A tryptophan on an exposed strand is the landmark of this site on TonB, an energy transducer from Betaproteobacteria. Neighbouring strands offer leucines and a mix of charges, with a helix along one edge. The binder is an antibody Fv. Every structure here is computed and every binding outcome is inferred from those models; nothing is measured.

Target: MVDPSKCGKPPYPSASQRNEEEGVVTLAFLIGVDGTVLDAKVQKSSGYPELDKAARDGLSLCKFKPATVDGAPEQSWTKMQYVWKLQ

Starting Fv: VH: EVQLVESGGGLIQPGGSLRLSCSASEFTIDLYAMTWVRQAPGKGLEWVSIIFTRSKASYADSVKGRFSISRDDSRNTLYLQMNSLRAEDTAVYYCARVESDPERPRPSMWLDIWGQGTMVTVSS VL: QSALTQPPSASGSPGQSVTISCTGTRSDVGLEFPVSWYQQHPGKAPKLIISEDSKRPSGVPARFSGSKSGNRASLTVSGLQTEDEADYYCSSNTLREPKIVFGTGTKVTVL

Modelled complex:
Amino acid sequence: MVDPSKCGKPPYPSASQRNEEEGVVTLAFLIGVDGTVLDAKVQKSSGYPELDKAARDGLSLCKFKPATVDGAPEQSWTKMQYVWKLQ
Amino acid sequence: EVQLVESGGGLIQPGGSLRLSCSASEFTIDLYAMTWVRQAPGKGLEWVSIIFTRSKASYADSVKGRFSISRDDSRNTLYLQMNSLRAEDTAVYYCARVESDPERPRPSMWLDIWGQGTMVTVSS
Amino acid sequence: QSALTQPPSASGSPGQSVTISCTGTRSDVGLEFPVSWYQQHPGKAPKLIISEDSKRPSGVPARFSGSKSGNRASLTVSGLQTEDEADYYCSSNTLREPKIVFGTGTKVTVL
């Protein structure tokens, strides 16, 4: 379970905003039993490294619901897409 | 070539402190979990500590409260601060890079790059 | 006791096969998580030879193979060569905390 509303939106990188860069990044997060992000990888790039890094770093601050097996929390990888869109 | 190089080992008395360093070259550590593994003379491998990219750390019970792992991504260097050293901490200390496959929901961790180790001897 | 148990030694003549077992013996390390294998020659750092139960990294000869069934993982070295004489360790991680565990180690002797 992912609840990105609990950590806010990553700020748009200034250079990316000036260069009008947009795209979708797919991230993989290793979620600990307490719901914190232990590790983060870019699974599919937006095409722009600064957008990828900003999404990874910002969304890594989120608190997630941990996976459960037989009612007990367990560490797991989960995936998340983030859409960078100017407006 | 991709390398890890440990330093900071030496001879220390019980109760003393040492700080180990592990410098990476040809890759940046900011994208990887990093770990320390030790090996006492004539013994097997013993995991010591891991630090994840978000700086959360985990420790073997035998070192918890005495050792502190840290990373400085701007210097591309991993550290292990060892306090209150004991004779049983005598070992070669290796740093290693942790790889994983996020396509599997259950985590896998394997150590794909190892340093050559630095020797720590704790003796009166 | 270690959560991952290996036989202390194994041996074979050149050209033969040697299989090393790695058995999960505790509920918190039951081999539900993937297993990796490491080779260590005397005085050298360990080297990864198998990841994720059966995958060989680039540069590892095909004579090294890994498998897993239930709470037992196995490393097989076929076509044994003198350079394969080394210590071998399995590794996995614990279920709930991000801790790494190594097996007890197996010394392989060629001859």

Numbering runs sequentially along each chain. Binder residues carry VH or VL, and unprefixed residues, such as the tryptophan W77, belong to TonB. Each step edits the parent sequence, the best design so far.

## Step 1: VH F52P and R106F

VH F52, in CDR-H2, rests against L30, L38 and D39, while VH R106, in CDR-H3, forms a salt bridge with E74. Versus the parent sequence, the variant with VH F52P and VH R106F is predicted to be much the weaker binder. It cannot be placed reliably on TonB. Lost aromatic packing and lost charge pairing are both plausible causes.

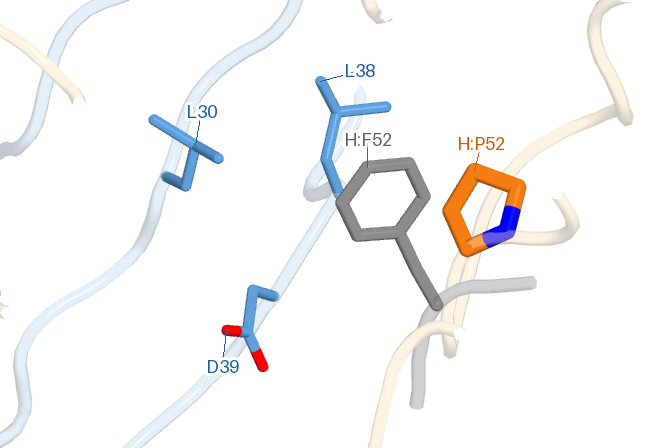
VH F52P beside L30, L38 and D39, with the old side chain gray, the new one orange and target residues blue. Here and below, any dashes link polar atoms that lie close in one sampled model; the text goes by what most predictions agree on, which may be fewer bonds.

## Step 2: VH R54F and R104L

VH R54 lies against V37, L38 and S60, close to the like-charged R56, and VH R104 grazes W77. If VH R54F and VH R104L are introduced, binding is expected to improve, and both edits enter the parent sequence.

The phenylalanine covers V37, D39, A40, R56 and S60, while the leucine remains peripheral. VH P107 gains contact with S76, and VH P105 loses its backbone hydrogen bond to W77. The ring probably relieves repulsion while filling space between strand and helix, though the edits are not tested separately.

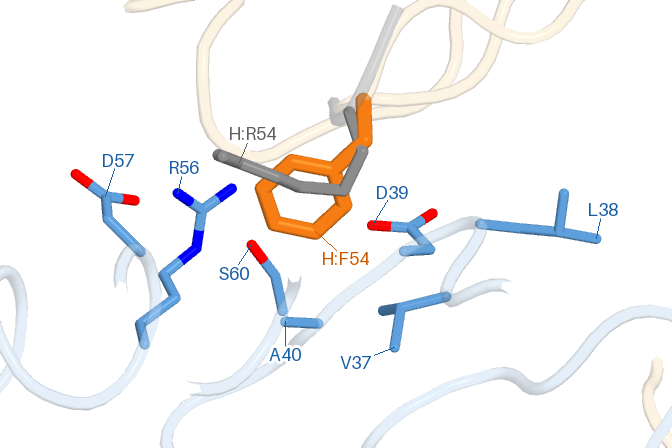
VH R54F among V37, D39, A40, R56 and S60.

## Step 3: VH F52T and P102L

VH F52 contacts L30 and L38, and VH P102 sits against A28, K41, Q43 and W77. With VH F52T and VH P102L installed, the binder is predicted to prove far inferior.

The leucine keeps the proline's partners. The threonine hydrogen-bonds to the L38 backbone but no longer reaches L30. Hydrogen bonds appear elsewhere, yet the salt bridges from VH K56 to D34 and VH E99 to K41 disappear. Losing the aromatic ring, the proline's rigidity or both may unseat the loops.

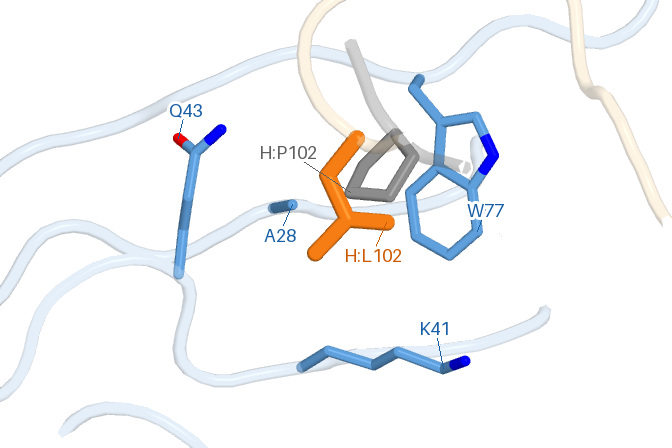
VH P102L with A28, K41, Q43 and W77.

## Step 4: VH V98I and E103N

VH V98 has no lasting target contact, whereas VH E103 hydrogen-bonds to Q43 and pairs with K79. Under VH V98I and VH E103N, modelled binding is better, and both edits are kept.

The isoleucine also stays off the target, and the asparagine makes only a hydrogen bond to K79. These contacts do not explain the gain. A neutral amide may cost less to desolvate, or the isoleucine may support the loop.

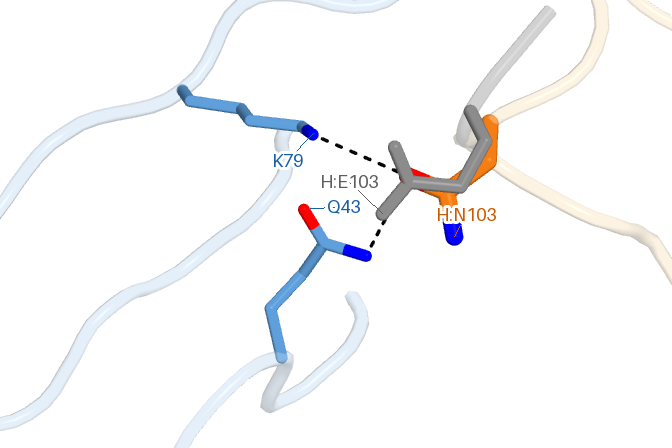
VH E103N near Q43 and K79.

## Step 5: VH S100T and VL T94V

VH S100 brushes D39, K41 and W77, and VL T94 just reaches Q75. The computed call for VH S100T with VL T94V is essentially no change, so the parent sequence stands. The new threonine settles against K41 and W77, the valine leaves the target, and VL R96 meets E74. These small shifts may offset one another.

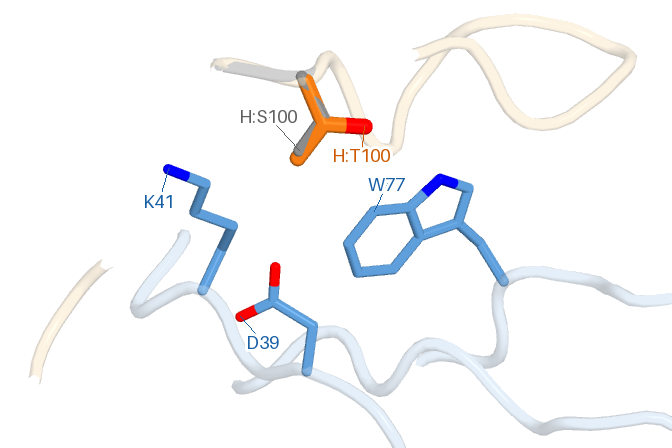
VH S100T beside D39, K41 and W77.

## Step 6: VH S100G and N103E

VH S100 has only light contacts, and VH N103 hydrogen-bonds to K79. VH S100G and VH N103E together give what is predicted to be a far poorer binder than the parent sequence.

The glutamate recovers its bond to Q43 and salt bridge with K79, while the glycine only grazes K41. Glycine may loosen the loop, and the reversal may undo a benefit of step 4. A restored salt bridge does not ensure a better prediction.

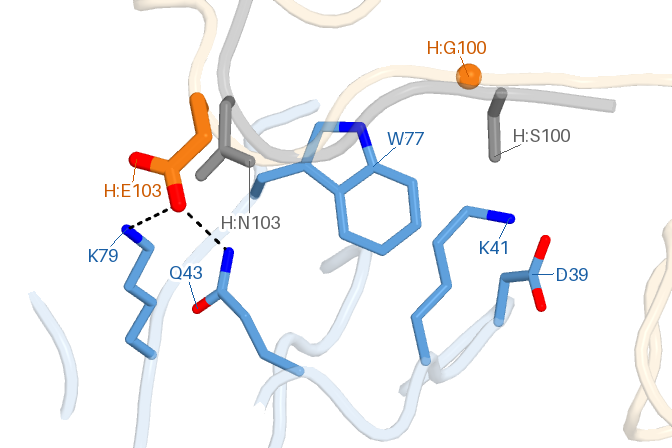
VH N103E and VH S100G with D39, K41, Q43, W77 and K79.

## Step 7: VH P102T and VL F33L

VH P102 nestles against A28, K41 and W77, while VL F33 makes no consistent contact. Against the parent sequence, the variant with VH P102T and VL F33L is modelled as the weaker binder.

The threonine retains that packing and hydrogen-bonds to Q43. Despite other new contacts, VH E99 loses its salt bridge with K41, and the VH D30 backbone releases R56. Proline may hold the loop in a shape that suits its neighbours.

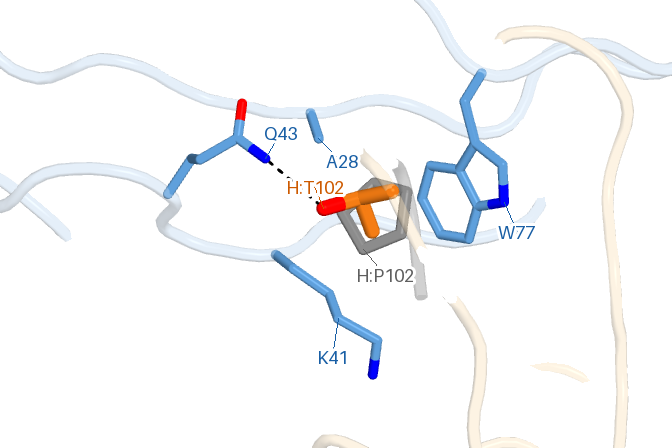
VH P102T against A28, K41, Q43 and W77.

## Step 8: VH F54E and P102T

VH F54 spans V37, D39, A40, R56 and S60, and VH P102 contacts A28, K41 and W77. If VH F54E and VH P102T are introduced, binding is expected to weaken.

VH E54 hydrogen-bonds to S60 and the L38 backbone but gives up D39, A40 and R56. The threonine again bonds to Q43, and the VH E99 salt bridge again disappears. The polar gains seem not to repay the lost packing and pairing.

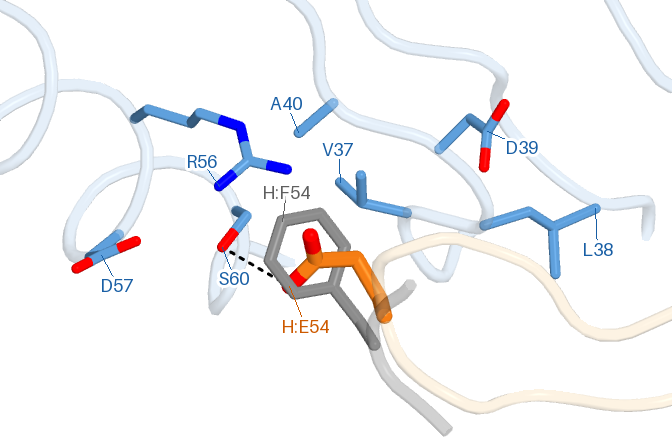
VH F54E among V37, L38, D39, R56 and S60.

## Step 9: VH N103T and R106Y

VH N103 hydrogen-bonds to K79, and VH R106 pairs with E74. With VH N103T and VH R106Y installed, the binder is predicted to be inferior. The threonine merely skims Q43 and the tyrosine W77, while VH P107 slips off L30. The likely cost is that neither polar interaction is replaced.

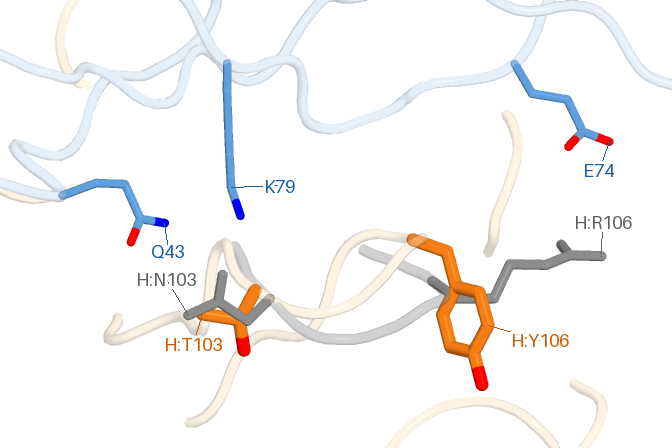
VH N103T and VH R106Y with Q43, E74 and K79.

## Step 10: VH F52Y and VL R96K

In the parent sequence, VH F52 leans on L38 and VL R96 hydrogen-bonds to the P73 backbone. Under VH F52Y and VL R96K, computed binding is about the same, and neither edit is kept. The tyrosine contacts L30 and L38, while the lysine has no stable partner. The leucine patch appears to accept either ring.

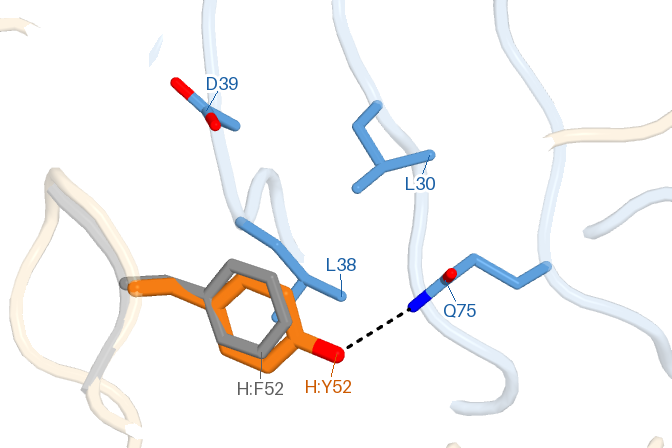
VH F52Y beside L30, L38, D39 and Q75.

## Step 11: VH T53K and F54H

VH T53 hydrogen-bonds to D39 and, backbone to backbone, to L38. VH F54 lies between that strand and the helix. The predicted call for VH T53K with VH F54H is a loss.

The lysine forfeits those bonds and approaches the target's own K53 and R56, while the histidine moves onto D57, S60 and L61. Charge repulsion and a drift away from the strand may both contribute.

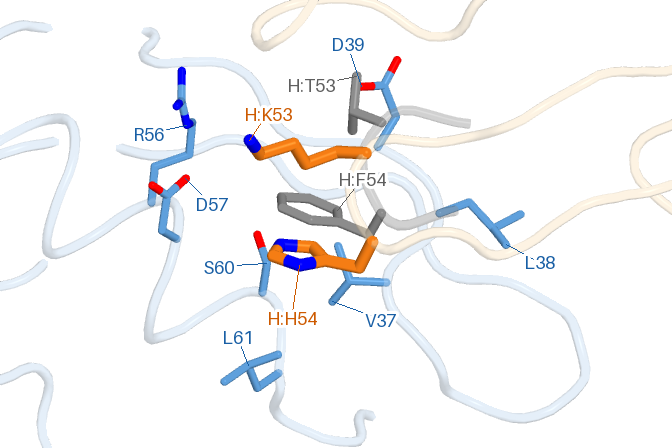
VH F54H and VH T53K near L38, D39, R56, D57, S60 and L61.

## Step 12: VH T53F and N103L

VH T53 hydrogen-bonds to L38 and D39, as VH N103 does to K79. VH T53F and VH N103L together yield a binder expected to be far poorer than the parent sequence.

All those bonds vanish, and the leucine only brushes Q43. The new ring occupies A40, R56 and S60, apparently pushing VH F54 off V37 and D39 toward L61. Adjacent rings may be competing for the same surface.

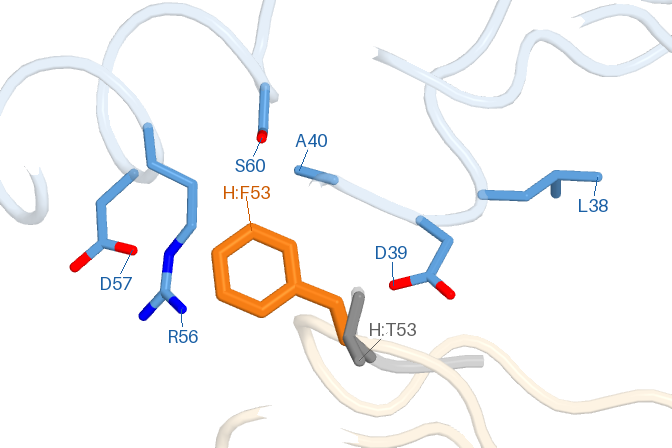
VH T53F with L38, D39, A40, R56 and S60.

## Step 13: VH P102T and VL T94D

VH P102 rests on A28, K41 and W77, and VL T94 grazes Q75. Versus the parent sequence, the variant with VH P102T and VL T94D is predicted to bind more weakly.

The threonine bonds to Q43, and the backbones of VL D94 and VL L95 engage Q75. The losses at VH D30 and VH E99 repeat those of step 7. VH P102T fares worse with every companion edit, which points to removal of the proline as the cause.

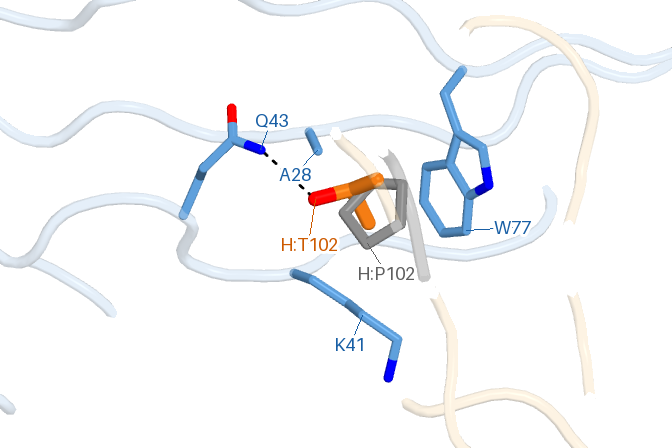
VH P102T beside A28, K41, Q43 and W77.

## Step 14: VH S100R and VL P98S

VH S100 only skims D39, K41 and W77, and VL P98 lightly meets Q75. If VH S100R and VL P98S are introduced, binding is predicted to improve, and both edits are carried forward.

VH R100 forms a salt bridge with D39, hydrogen-bonds to the A40 backbone and lies along K41 and W77, while its own backbone bonds to K41. The serine hydrogen-bonds to Q75. Arginine's reach plausibly outweighs the nearby positive charge of K41, although the serine may share the credit.

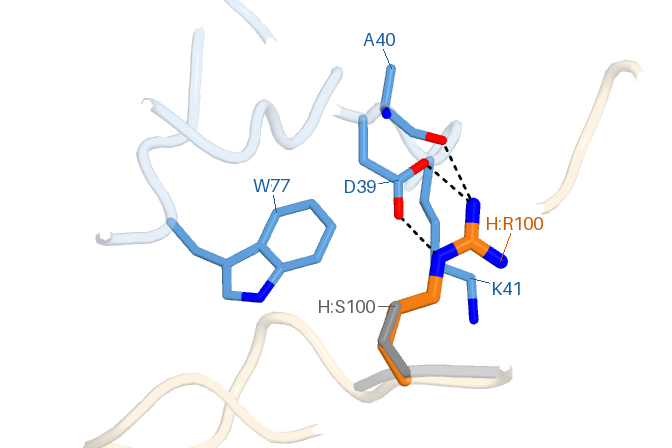
VH S100R with D39, A40, K41 and W77.

## Step 15: VH D101N and VL T94D

VH D101 grazes W77, and VL T94 now has no persistent contact. With VH D101N and VL T94D installed, the binder is expected to be roughly equivalent, so the parent sequence stays. The contacts are unchanged, suggesting that both positions are peripheral.

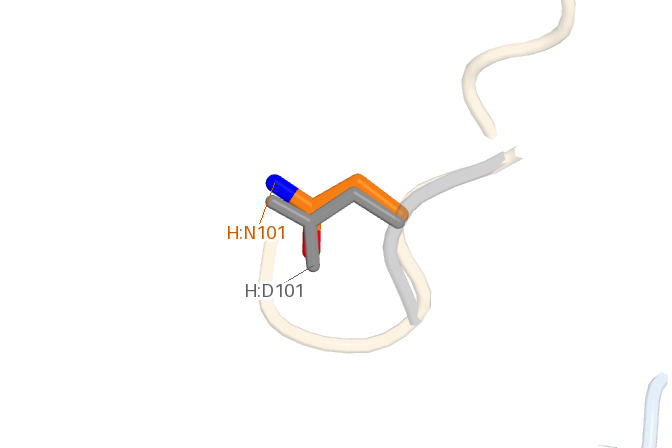
VH D101N, with no target residue near enough to draw.

## What TonB asks of a binder

The best design is that of step 14, predicted to bind far better than the start, with moderate confidence in its modelled interface. It carries VH R54F, V98I, S100R, E103N and R104L, together with VL P98S.

Final Fv: VH: EVQLVESGGGLIQPGGSLRLSCSASEFTIDLYAMTWVRQAPGKGLEWVSIIFTFSKASYADSVKGRFSISRDDSRNTLYLQMNSLRAEDTAVYYCARIERDPNLPRPSMWLDIWGQGTMVTVSS VL: QSALTQPPSASGSPGQSVTISCTGTRSDVGLEFPVSWYQQHPGKAPKLIISEDSKRPSGVPARFSGSKSGNRASLTVSGLQTEDEADYYCSSNTLRESKIVFGTGTKVTVL

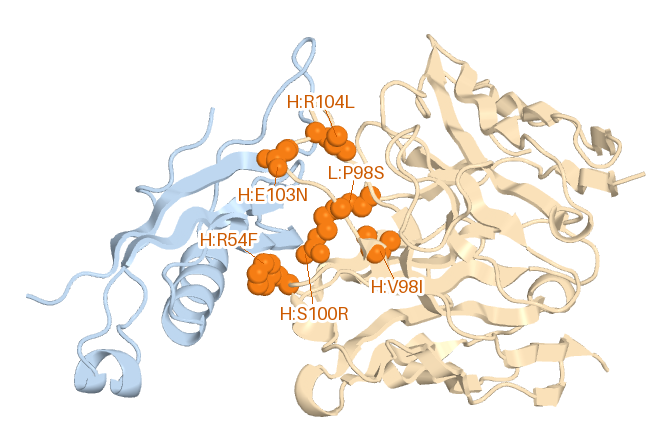
The final complex, with TonB pale blue, the binder pale orange and side chains that differ from the start as orange spheres.

The predictions favor an interface carried by CDR-H2 and CDR-H3, although paired edits leave individual contributions uncertain. In CDR-H2 they favor an aromatic ring at VH 52 over L30 and L38, a small hydrogen-bonding threonine at VH 53 beside D39, and phenylalanine at VH 54 between strand and helix. VH K56 pairs with D34.

In CDR-H3 they favor VH E99 opposite K41, arginine at VH 100 reaching D39, and proline at VH 102 against A28 and W77. A neutral amide at VH 103 serves K79, arginine at VH 106 serves E74, and VH P107 adds packing. At the rim, VL R96 and VL S98 supply polar contacts to E74 and Q75.

The predictions disfavor designs that remove the ring at VH 52 or the proline at VH 102, put bulk or positive charge at VH 53, make VH 54 polar, or place glycine at VH 100. A new hydrogen bond seldom appears to compensate for disturbed packing and lost salt bridges nearby.